# Single-residue changes in a nanobody against a polymer-forming cytoskeletal protein from Spirochaetota

## The starting design and how it sat

The target was a polymer-forming cytoskeletal protein from Spirochaetota; the sequence used may be one domain of it.

Target sequence: MQALLMGPRRKPRDKPLLHATELSASTKLQGDLRADGSLLLKGNYAGTLASSSHVTIDREAVMESCTLTSLSLSVFGRFSGTIHAEGFVEILGKASVSALIDAPRVEIADTAHFEGQIRMPGVGD

The binder was a nanobody, a single antibody domain that binds mainly through three loops, CDR1 to CDR3. Residues are numbered sequentially along each chain.

Starting nanobody: QVQLQESGGGLVQAGGSLRLSCAASGSVTSRHFMGWYRQAPGKQREFVAISLDGLTNYAGSVKGRFTISRDNAKNTVYLQMNSLEPEDTAVYYCNVIKRLSVYWGQGTQVTVSA

Predicted complex (target, then binder):
């Protein structure tokens, strides 16, 4: 018998997205990065980051003073700065986020830490 | 596409003030981030300030001295820079985040002399 539809509890993502550009945990970068596909960030990054798709900030990643725009975002690591997402932002696991977030949907796990401001452009428009 | 034009840079003595302006094309609205970055000689470009729909954020090094503001009717963002220090000398760039893209202006030079 097939088990019921999964989803009764939140859990960390444990597999990378297909076709993802991956920046390894040893990476330390500053600058502007544009990707036309999904990004998986495991290292340290500062600057402006843009993706036409999904971005994952992994558990060990540290994003300082970042300006990020993407279709969607999952944060498991540390992020400070500014986030624009066209779809959603998920702050998961033991993530620590200090940011101004502009996204139509934001979810924050009970285990995560968030400080900042959230603007939801689809609400009250 | 978004077009950005900065103005208001120049030479000023330490302790002085300047106001930068950046006019954006009419396709930019209050729903888009507008911000300021700067690049000093030999350094990487760094965040200064950003504004979205009345919300603001500042780099720690400028907080309390710089104020970002917007005139949405003119699609223009401003940076009021007070108590300027020689370390504030840089080319100041305006940017816009629109949808999934980041757009940059050409920059305006600010020079703070001792």
């Amino acid at each position: 018998m097939q088990a019921l539809l999964m989803g009764p509890r939140r859990k960390p993502r444990d597999k990378p997205l297909l076709h993802a550009t991956e920046l390894s945990a040893s990476t330390k970068l500053q600058g502007d990065l544009r990707a036309d596909g999904s990004l998986l960030l495991k290292g340290n990054y500062a600057g402006t980051l843009a993706s036409s798709s999904h971005v994952t900030i992994d558990r060990e990643a540290v994003m300082e003073s970042c300006t990020l725009t993407s279709l969607s975002l999952s944060v498991f690591g540390r992020f400070s700065g500014t986030i624009h997402a066209e779809g959603f932002v998920e702050i998961l696991g033991k993530a620590s986020v200090s940011a101004l977030i502009d996204a139509p949907r934001v979810e924050i796990a009970d285990t995560a830490h968030f400080e900042g401001q959230i603007r939801m452009p689809g609400v009250g428009d | 596409q978004v077009q950005l034009q900065e103005s208001g840079g120049g030479l000023v003595q330490a302790g002085g003030s300047l106001r930068l302006s950046c006019a954006a094309s009419g396709s930019v609205t209050s729903r888009h981030f507008m911000g300021w970055y700067r690049q000093a000689p030999g350094k990487q470009r760094e965040f200064v300030a950003i504004s979205l729909d009345g919300l603001t954020n500042y780099a720690g090094s400028v907080k309390g001295r710089f104020t970002i503001s917007r005139d949405n009717a003119k699609n223009t963002v401003y940076l009021q820079m007070n108590s300027l220090e020689p370390e504030d000398t840089a080319v100041y760039y305006c940017n816009v985040i629109k949808r999934l893209s980041v757009y940059w202006g050409q920059g305006t030079q600010v020079t703070v002399s001792a």

None of the structures or effects described here has been tested experimentally; all are model-based predictions.

In the starting model the nanobody lay across neighbouring strands of the target and the loops beside them. From CDR1, Phe33 packed on the target's Thr82, His84, Leu100 and Asp102, while Arg31 reached Pro121 and formed a salt bridge with Asp125, despite lying close to the like-charged Arg119. From CDR2, Ile50 packed on Thr82, Leu52 on Asp102 and Arg119, and Leu55 on Leu100 and Gln117; Asp53 formed a salt bridge with Arg119. From CDR3, Ile97 covered Thr67, Thr69 and His84, Arg99 paired with Glu86, Leu100 sat against Ser52, Ser70 and Glu86, and Val102 touched Thr48. The framework residue Tyr37 added a hydrogen bond to Thr67.

## F33G in CDR1

The first design, F33G, was predicted to weaken binding severely, and the parent was kept. In the parent, Phe33 lay against the target's Thr82, His84, Leu100 and Asp102. Glycine has no side chain to cover them, which probably cost the interface much of its hold. The model could not place this binder with confidence, so its contacts cannot be compared.

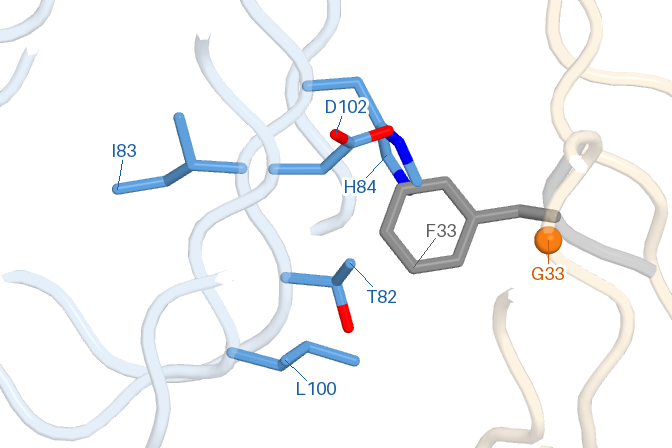
Close-up of F33G with the target's Thr82, Ile83, His84, Leu100 and Asp102; the old side chain is gray, the new one orange and the target's residues blue. The close-ups each come from a single predicted structure, whose polar contacts are dashed; the description keeps to bonds found in a majority of the models.

## L100H in CDR3

L100H ranked far lower than the parent, which was retained. The binder's Leu100 packed on the target's Ser52, Ser70 and Glu86, and its backbone hydrogen-bonded to Arg34. Histidine is more polar than leucine and may have suited this packed position poorly. Again the predicted placement was too uncertain for a contact-by-contact account.

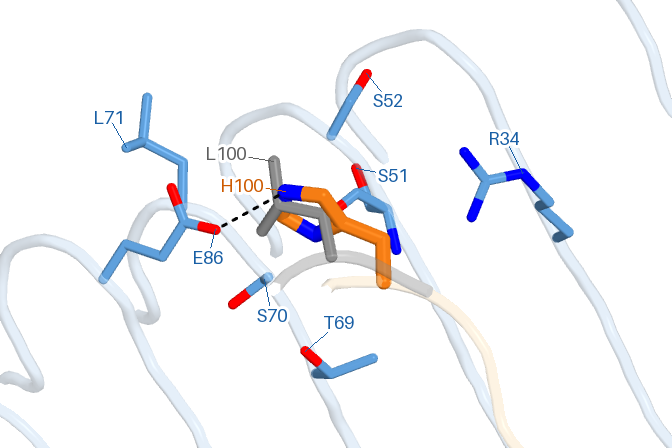
Close-up of L100H with the target's Arg34, Ser51, Ser52, Thr69, Ser70, Leu71 and Glu86.

## L52G in CDR2

L52G also came out far behind in the prediction, leaving the parent unchanged. Leu52 had packed on the target's Asp102 and Arg119. The change removed that whole side chain, and the lost packing is a plausible reason for the drop, although no trustworthy binding arrangement emerged to show what replaced it.

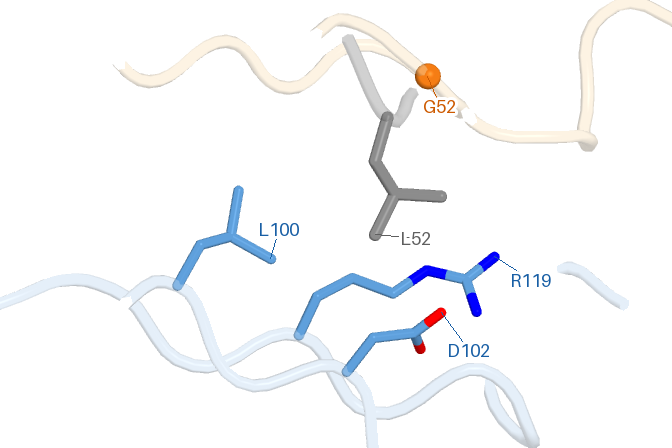
Close-up of L52G with the target's Leu100, Asp102 and Arg119.

## I50V in CDR2

I50V was predicted to strengthen binding and became the new parent. Ile50 had packed on the target's Thr82; the slightly smaller Val50 made only light contact with Thr82 and Leu100. The contacts therefore do not explain the gain.

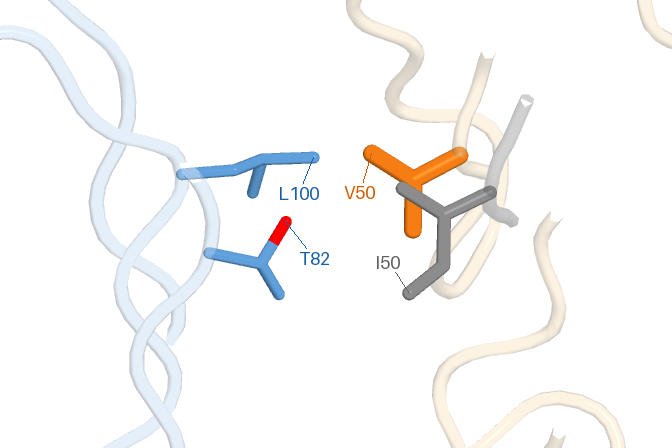
Close-up of I50V with the target's Thr82 and Leu100.

## I97P in CDR3

I97P, built on the parent carrying Val50, ranked far lower and was not carried forward. Ile97 had packed on the target's Thr67, Thr69 and His84, whereas Pro97 kept only Thr67. Elsewhere, Val50 packed more firmly on Thr82, but Leu52 lost its contact with the target's Leu100. The reduced coverage by residue 97 probably contributed to the loss.

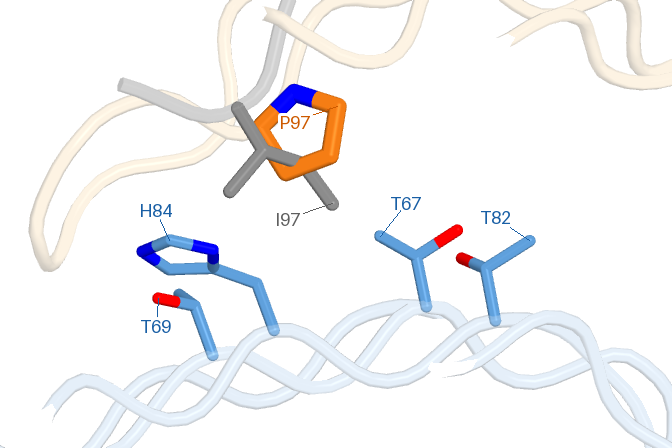
Close-up of I97P with the target's Thr67, Thr69, Thr82 and His84.

## T56S in CDR2

T56S left the prediction essentially unchanged, and the parent stayed in place. The backbone of residue 56 hydrogen-bonded to the target's Gln117 both before and after. Serine differs from threonine by only one methyl group, and the recorded contact did not involve the side chain, so a neutral result is unsurprising.

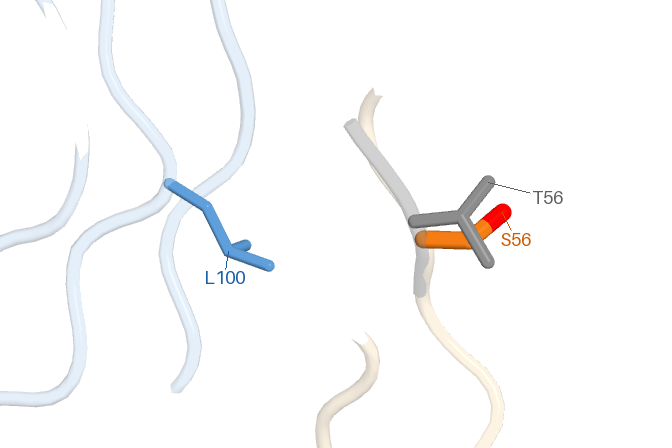
Close-up of T56S with the target's Leu100.

## V102W in CDR3

V102W came out ahead in the prediction and became the parent. Val102 had packed only on the target's Thr48. The much larger, aromatic Trp102 packed on Thr48, Ala50, Thr67 and Thr69, and also hydrogen-bonded to Thr69. Nearby, Tyr37 now packed on Thr48, and the side chain of Asn57 hydrogen-bonded to the backbone of Gly81. There were costs: Ile97 lost its packing on Thr67 and His84, and Leu52 its packing on the target's Leu100. The wider coverage from residue 102 probably outweighed them.

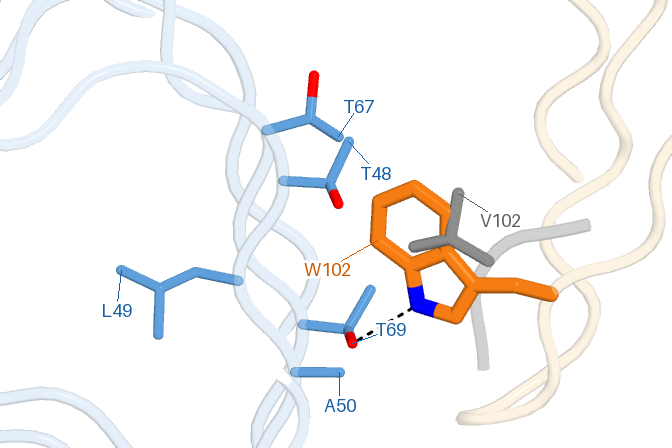
Close-up of V102W with the target's Thr48, Leu49, Ala50, Thr67 and Thr69.

## W102F in CDR3

W102F was predicted to strengthen binding further, and Phe102 was carried forward alongside Val50. Phenylalanine kept the packing on the target's Thr48, Ala50, Thr67 and Thr69 but gave up tryptophan's hydrogen bond to Thr69. Ile97 packed on His84 again, and the binder's Leu100 regained its contact with Ser52 and its backbone hydrogen bond to Arg34. Against this, Arg99 lost its backbone hydrogen bond to His84 and its packing on Glu86. One reading is that the smaller aromatic ring covered the same patch while disturbing its neighbours less.

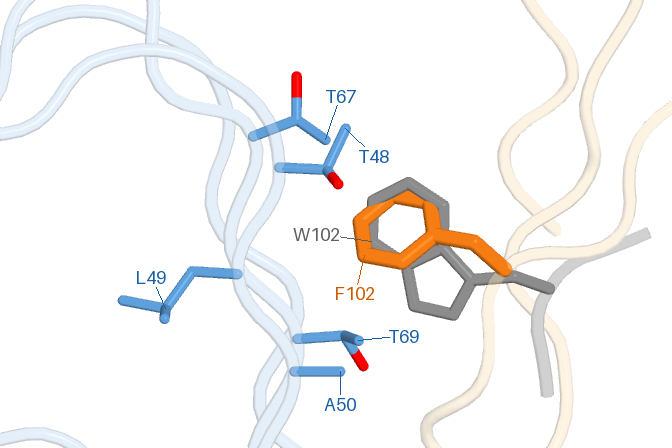
Close-up of W102F with the target's Thr48, Leu49, Ala50, Thr67 and Thr69.

## D53E in CDR2

D53E ranked level with the parent, which was kept. Asp53 had packed on the target's Arg119 and formed a salt bridge with it. Glu53, one carbon longer, kept the salt bridge but not the packing, and Arg31 lost its contact with Pro121. Preserving the negative charge opposite an arginine probably mattered more than the exact length of the side chain.

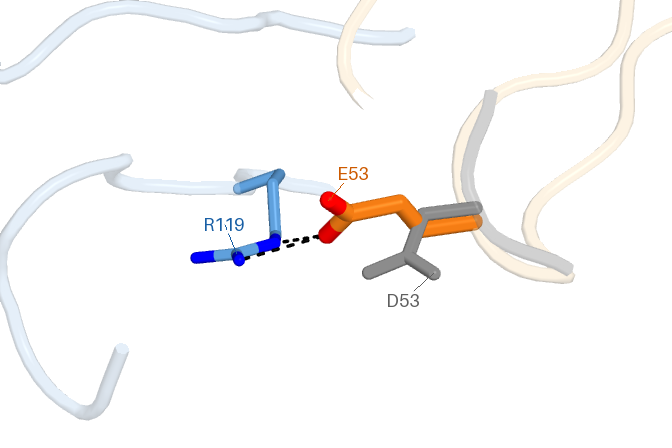
Close-up of D53E with the target's Arg119.

## D53S in CDR2

D53S was predicted to weaken binding severely, and the parent remained. Serine carries no charge, so the salt bridge with the target's Arg119 disappeared. Ser53 instead hydrogen-bonded to Asp102, while its backbone did so to Arg119. The whole binder also shifted: Phe33 left the target's Leu100 and Asp102 for Thr67 and Leu68, and Leu52 lost Arg119. Losing the charge pair is a likely part of the cause, though the shift makes its share hard to judge.

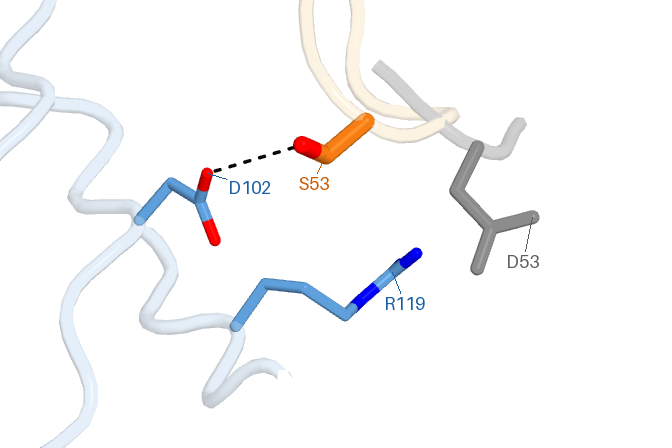
Close-up of D53S with the target's Asp102 and Arg119.

## F102G in CDR3

F102G fell far behind in the prediction and was not carried forward. Phe102 had covered the target's Thr48, Ala50, Thr67 and Thr69, and glycine offers no side chain to do so. The missing aromatic ring probably accounts for much of the loss, but the model gave no dependable position for the binder from which to check this.

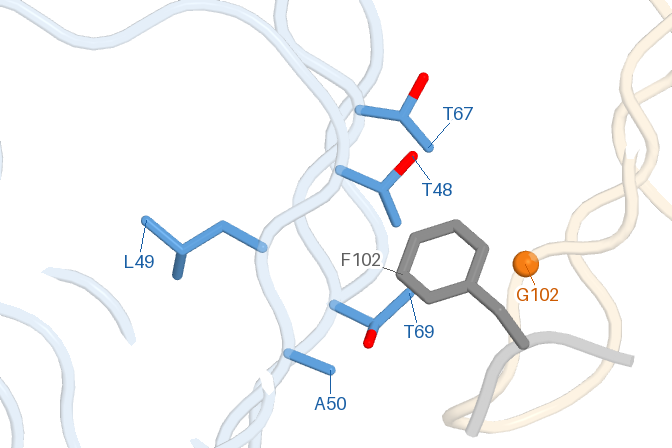
Close-up of F102G with the target's Thr48, Leu49, Ala50, Thr67 and Thr69.

## D53N in CDR2

D53N ranked far lower than the parent, which stayed as it was. Asparagine is close to aspartate in size but neutral, and the salt bridge with the target's Arg119 was gone. Asn53 hydrogen-bonded to Asp102, and its backbone to Arg119. The binder moved here too: Phe33 exchanged the target's Leu100 and Asp102 for Thr67 and Leu68, and Tyr37 lost its hydrogen bond to Thr67. With size nearly matched, the missing charge is the likelier cause.

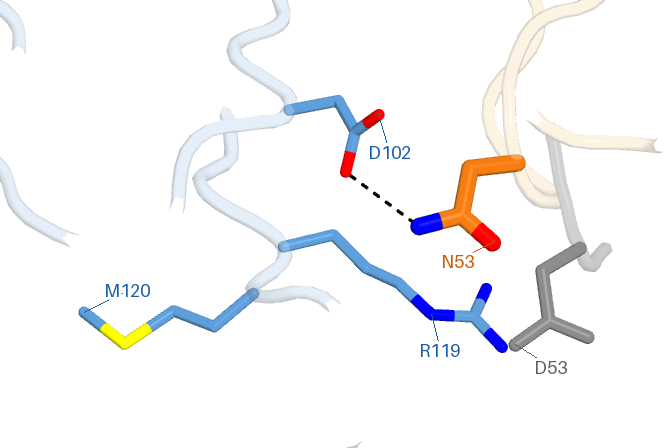
Close-up of D53N with the target's Asp102, Arg119 and Met120.

## V50A in CDR2

V50A was predicted to weaken binding, and Val50 was retained. Valine had only grazed the target's Thr82 and Leu100; the smaller alanine made no lasting contact at all. Asn57 gained a hydrogen bond to Thr82, and the binder's Leu100 packed on Leu71, but neither rescued the ranking. Alanine was perhaps too small to fill this spot.

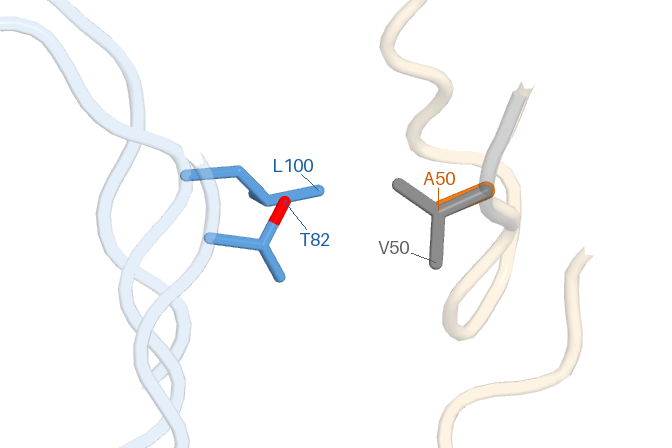
Close-up of V50A with the target's Thr82 and Leu100.

## L55S in CDR2

L55S made no appreciable difference to the prediction, so the parent was kept. Leu55 had packed on the target's Leu100 and Gln117. Ser55 packed on Leu100 and Arg119 and hydrogen-bonded to Gln117 and Arg119. Arg31 gained a salt bridge with Asp102 but lost Pro121, and Ile97 lost His84. The new polar contacts may have made up for the lost greasy surface.

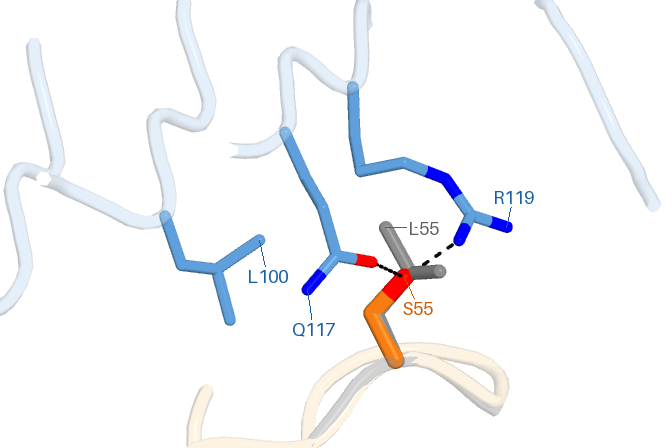
Close-up of L55S with the target's Leu100, Gln117 and Arg119.

## L100N in CDR3

L100N came out behind in the prediction, and the parent was unchanged. The binder's Leu100 had packed on the target's Ser52, Ser70 and Glu86, with a backbone hydrogen bond to Arg34. Asn100 only skimmed several residues around this site, among them Arg34, Ser52 and Glu86. Phe102 gained packing on Leu49, which did not compensate. Asparagine, being polar, probably packed less well than leucine.

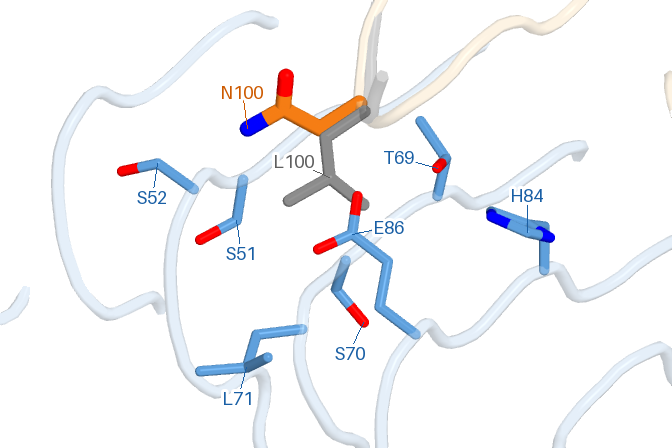
Close-up of L100N with the target's Ser51, Ser52, Thr69, Ser70, Leu71, His84 and Glu86.

## F102T in CDR3

F102T was predicted to weaken binding severely and was not carried forward. Thr102 kept only Thr48 of the four target residues that Phe102 had covered. Phe33 gained packing on Ile83 and Val50 on the target's Leu100, yet Tyr37 lost Thr48 and Arg31 lost Pro121. Threonine is small and not aromatic, so it probably could not span the patch.

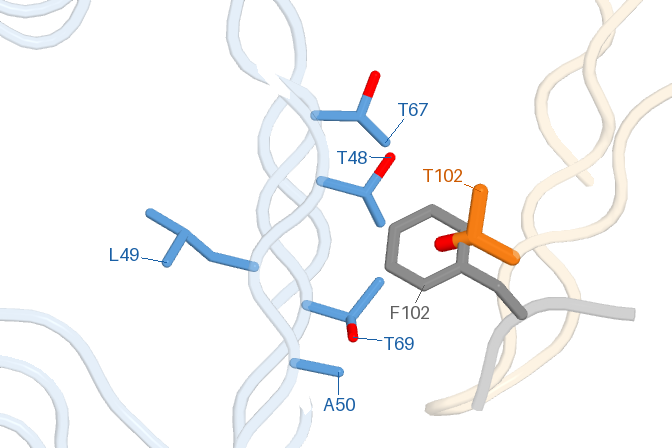
Close-up of F102T with the target's Thr48, Leu49, Ala50, Thr67 and Thr69.

## The final design

The best design overall was the parent carrying I50V and V102F, the latter reached by way of tryptophan. It was predicted to bind far better than the starting design.

Final nanobody: QVQLQESGGGLVQAGGSLRLSCAASGSVTSRHFMGWYRQAPGKQREFVAVSLDGLTNYAGSVKGRFTISRDNAKNTVYLQMNSLEPEDTAVYYCNVIKRLSFYWGQGTQVTVSA

Its modelled interface kept Phe33, Leu52, Asp53, Leu55, Ile97 and Leu100 in place. Around Phe102, the framework residues Tyr37 and Trp104 both packed on the target's Thr48, while Arg45 formed a salt bridge with Asp32.

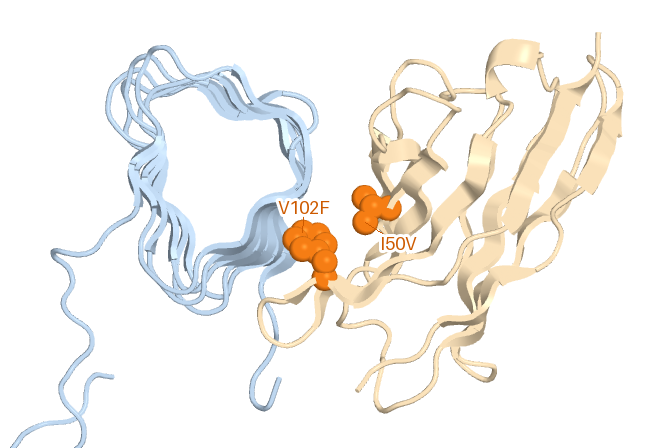
The whole final complex, with the target in pale blue, the binder in pale orange and the side chains that differ from the start as orange spheres.

## What this target wants from a binder

The predictions favor an aromatic side chain at position 102, over the target's Thr48, Ala50, Thr67 and Thr69. Phenylalanine ranked above tryptophan, and tryptophan above valine; glycine and threonine were poor replacements for phenylalanine.

At position 53 they favor a negative charge facing Arg119. Aspartate and glutamate ranked alike, whereas neutral serine and asparagine fell far behind.

Position 100 favors leucine over histidine or asparagine, and position 50 favors valine over both isoleucine and alanine, for reasons the contacts only partly show. Phe33 and Leu52 appear important, but only glycine was tried in their place, so other large side chains remain open. Ile97 was tested only against proline, which should be avoided there.

Positions 55 and 56 look more forgiving: serine was tolerated at each. Overall, the predictions advise against stripping side chains from the packed centre or neutralizing the acid opposite Arg119.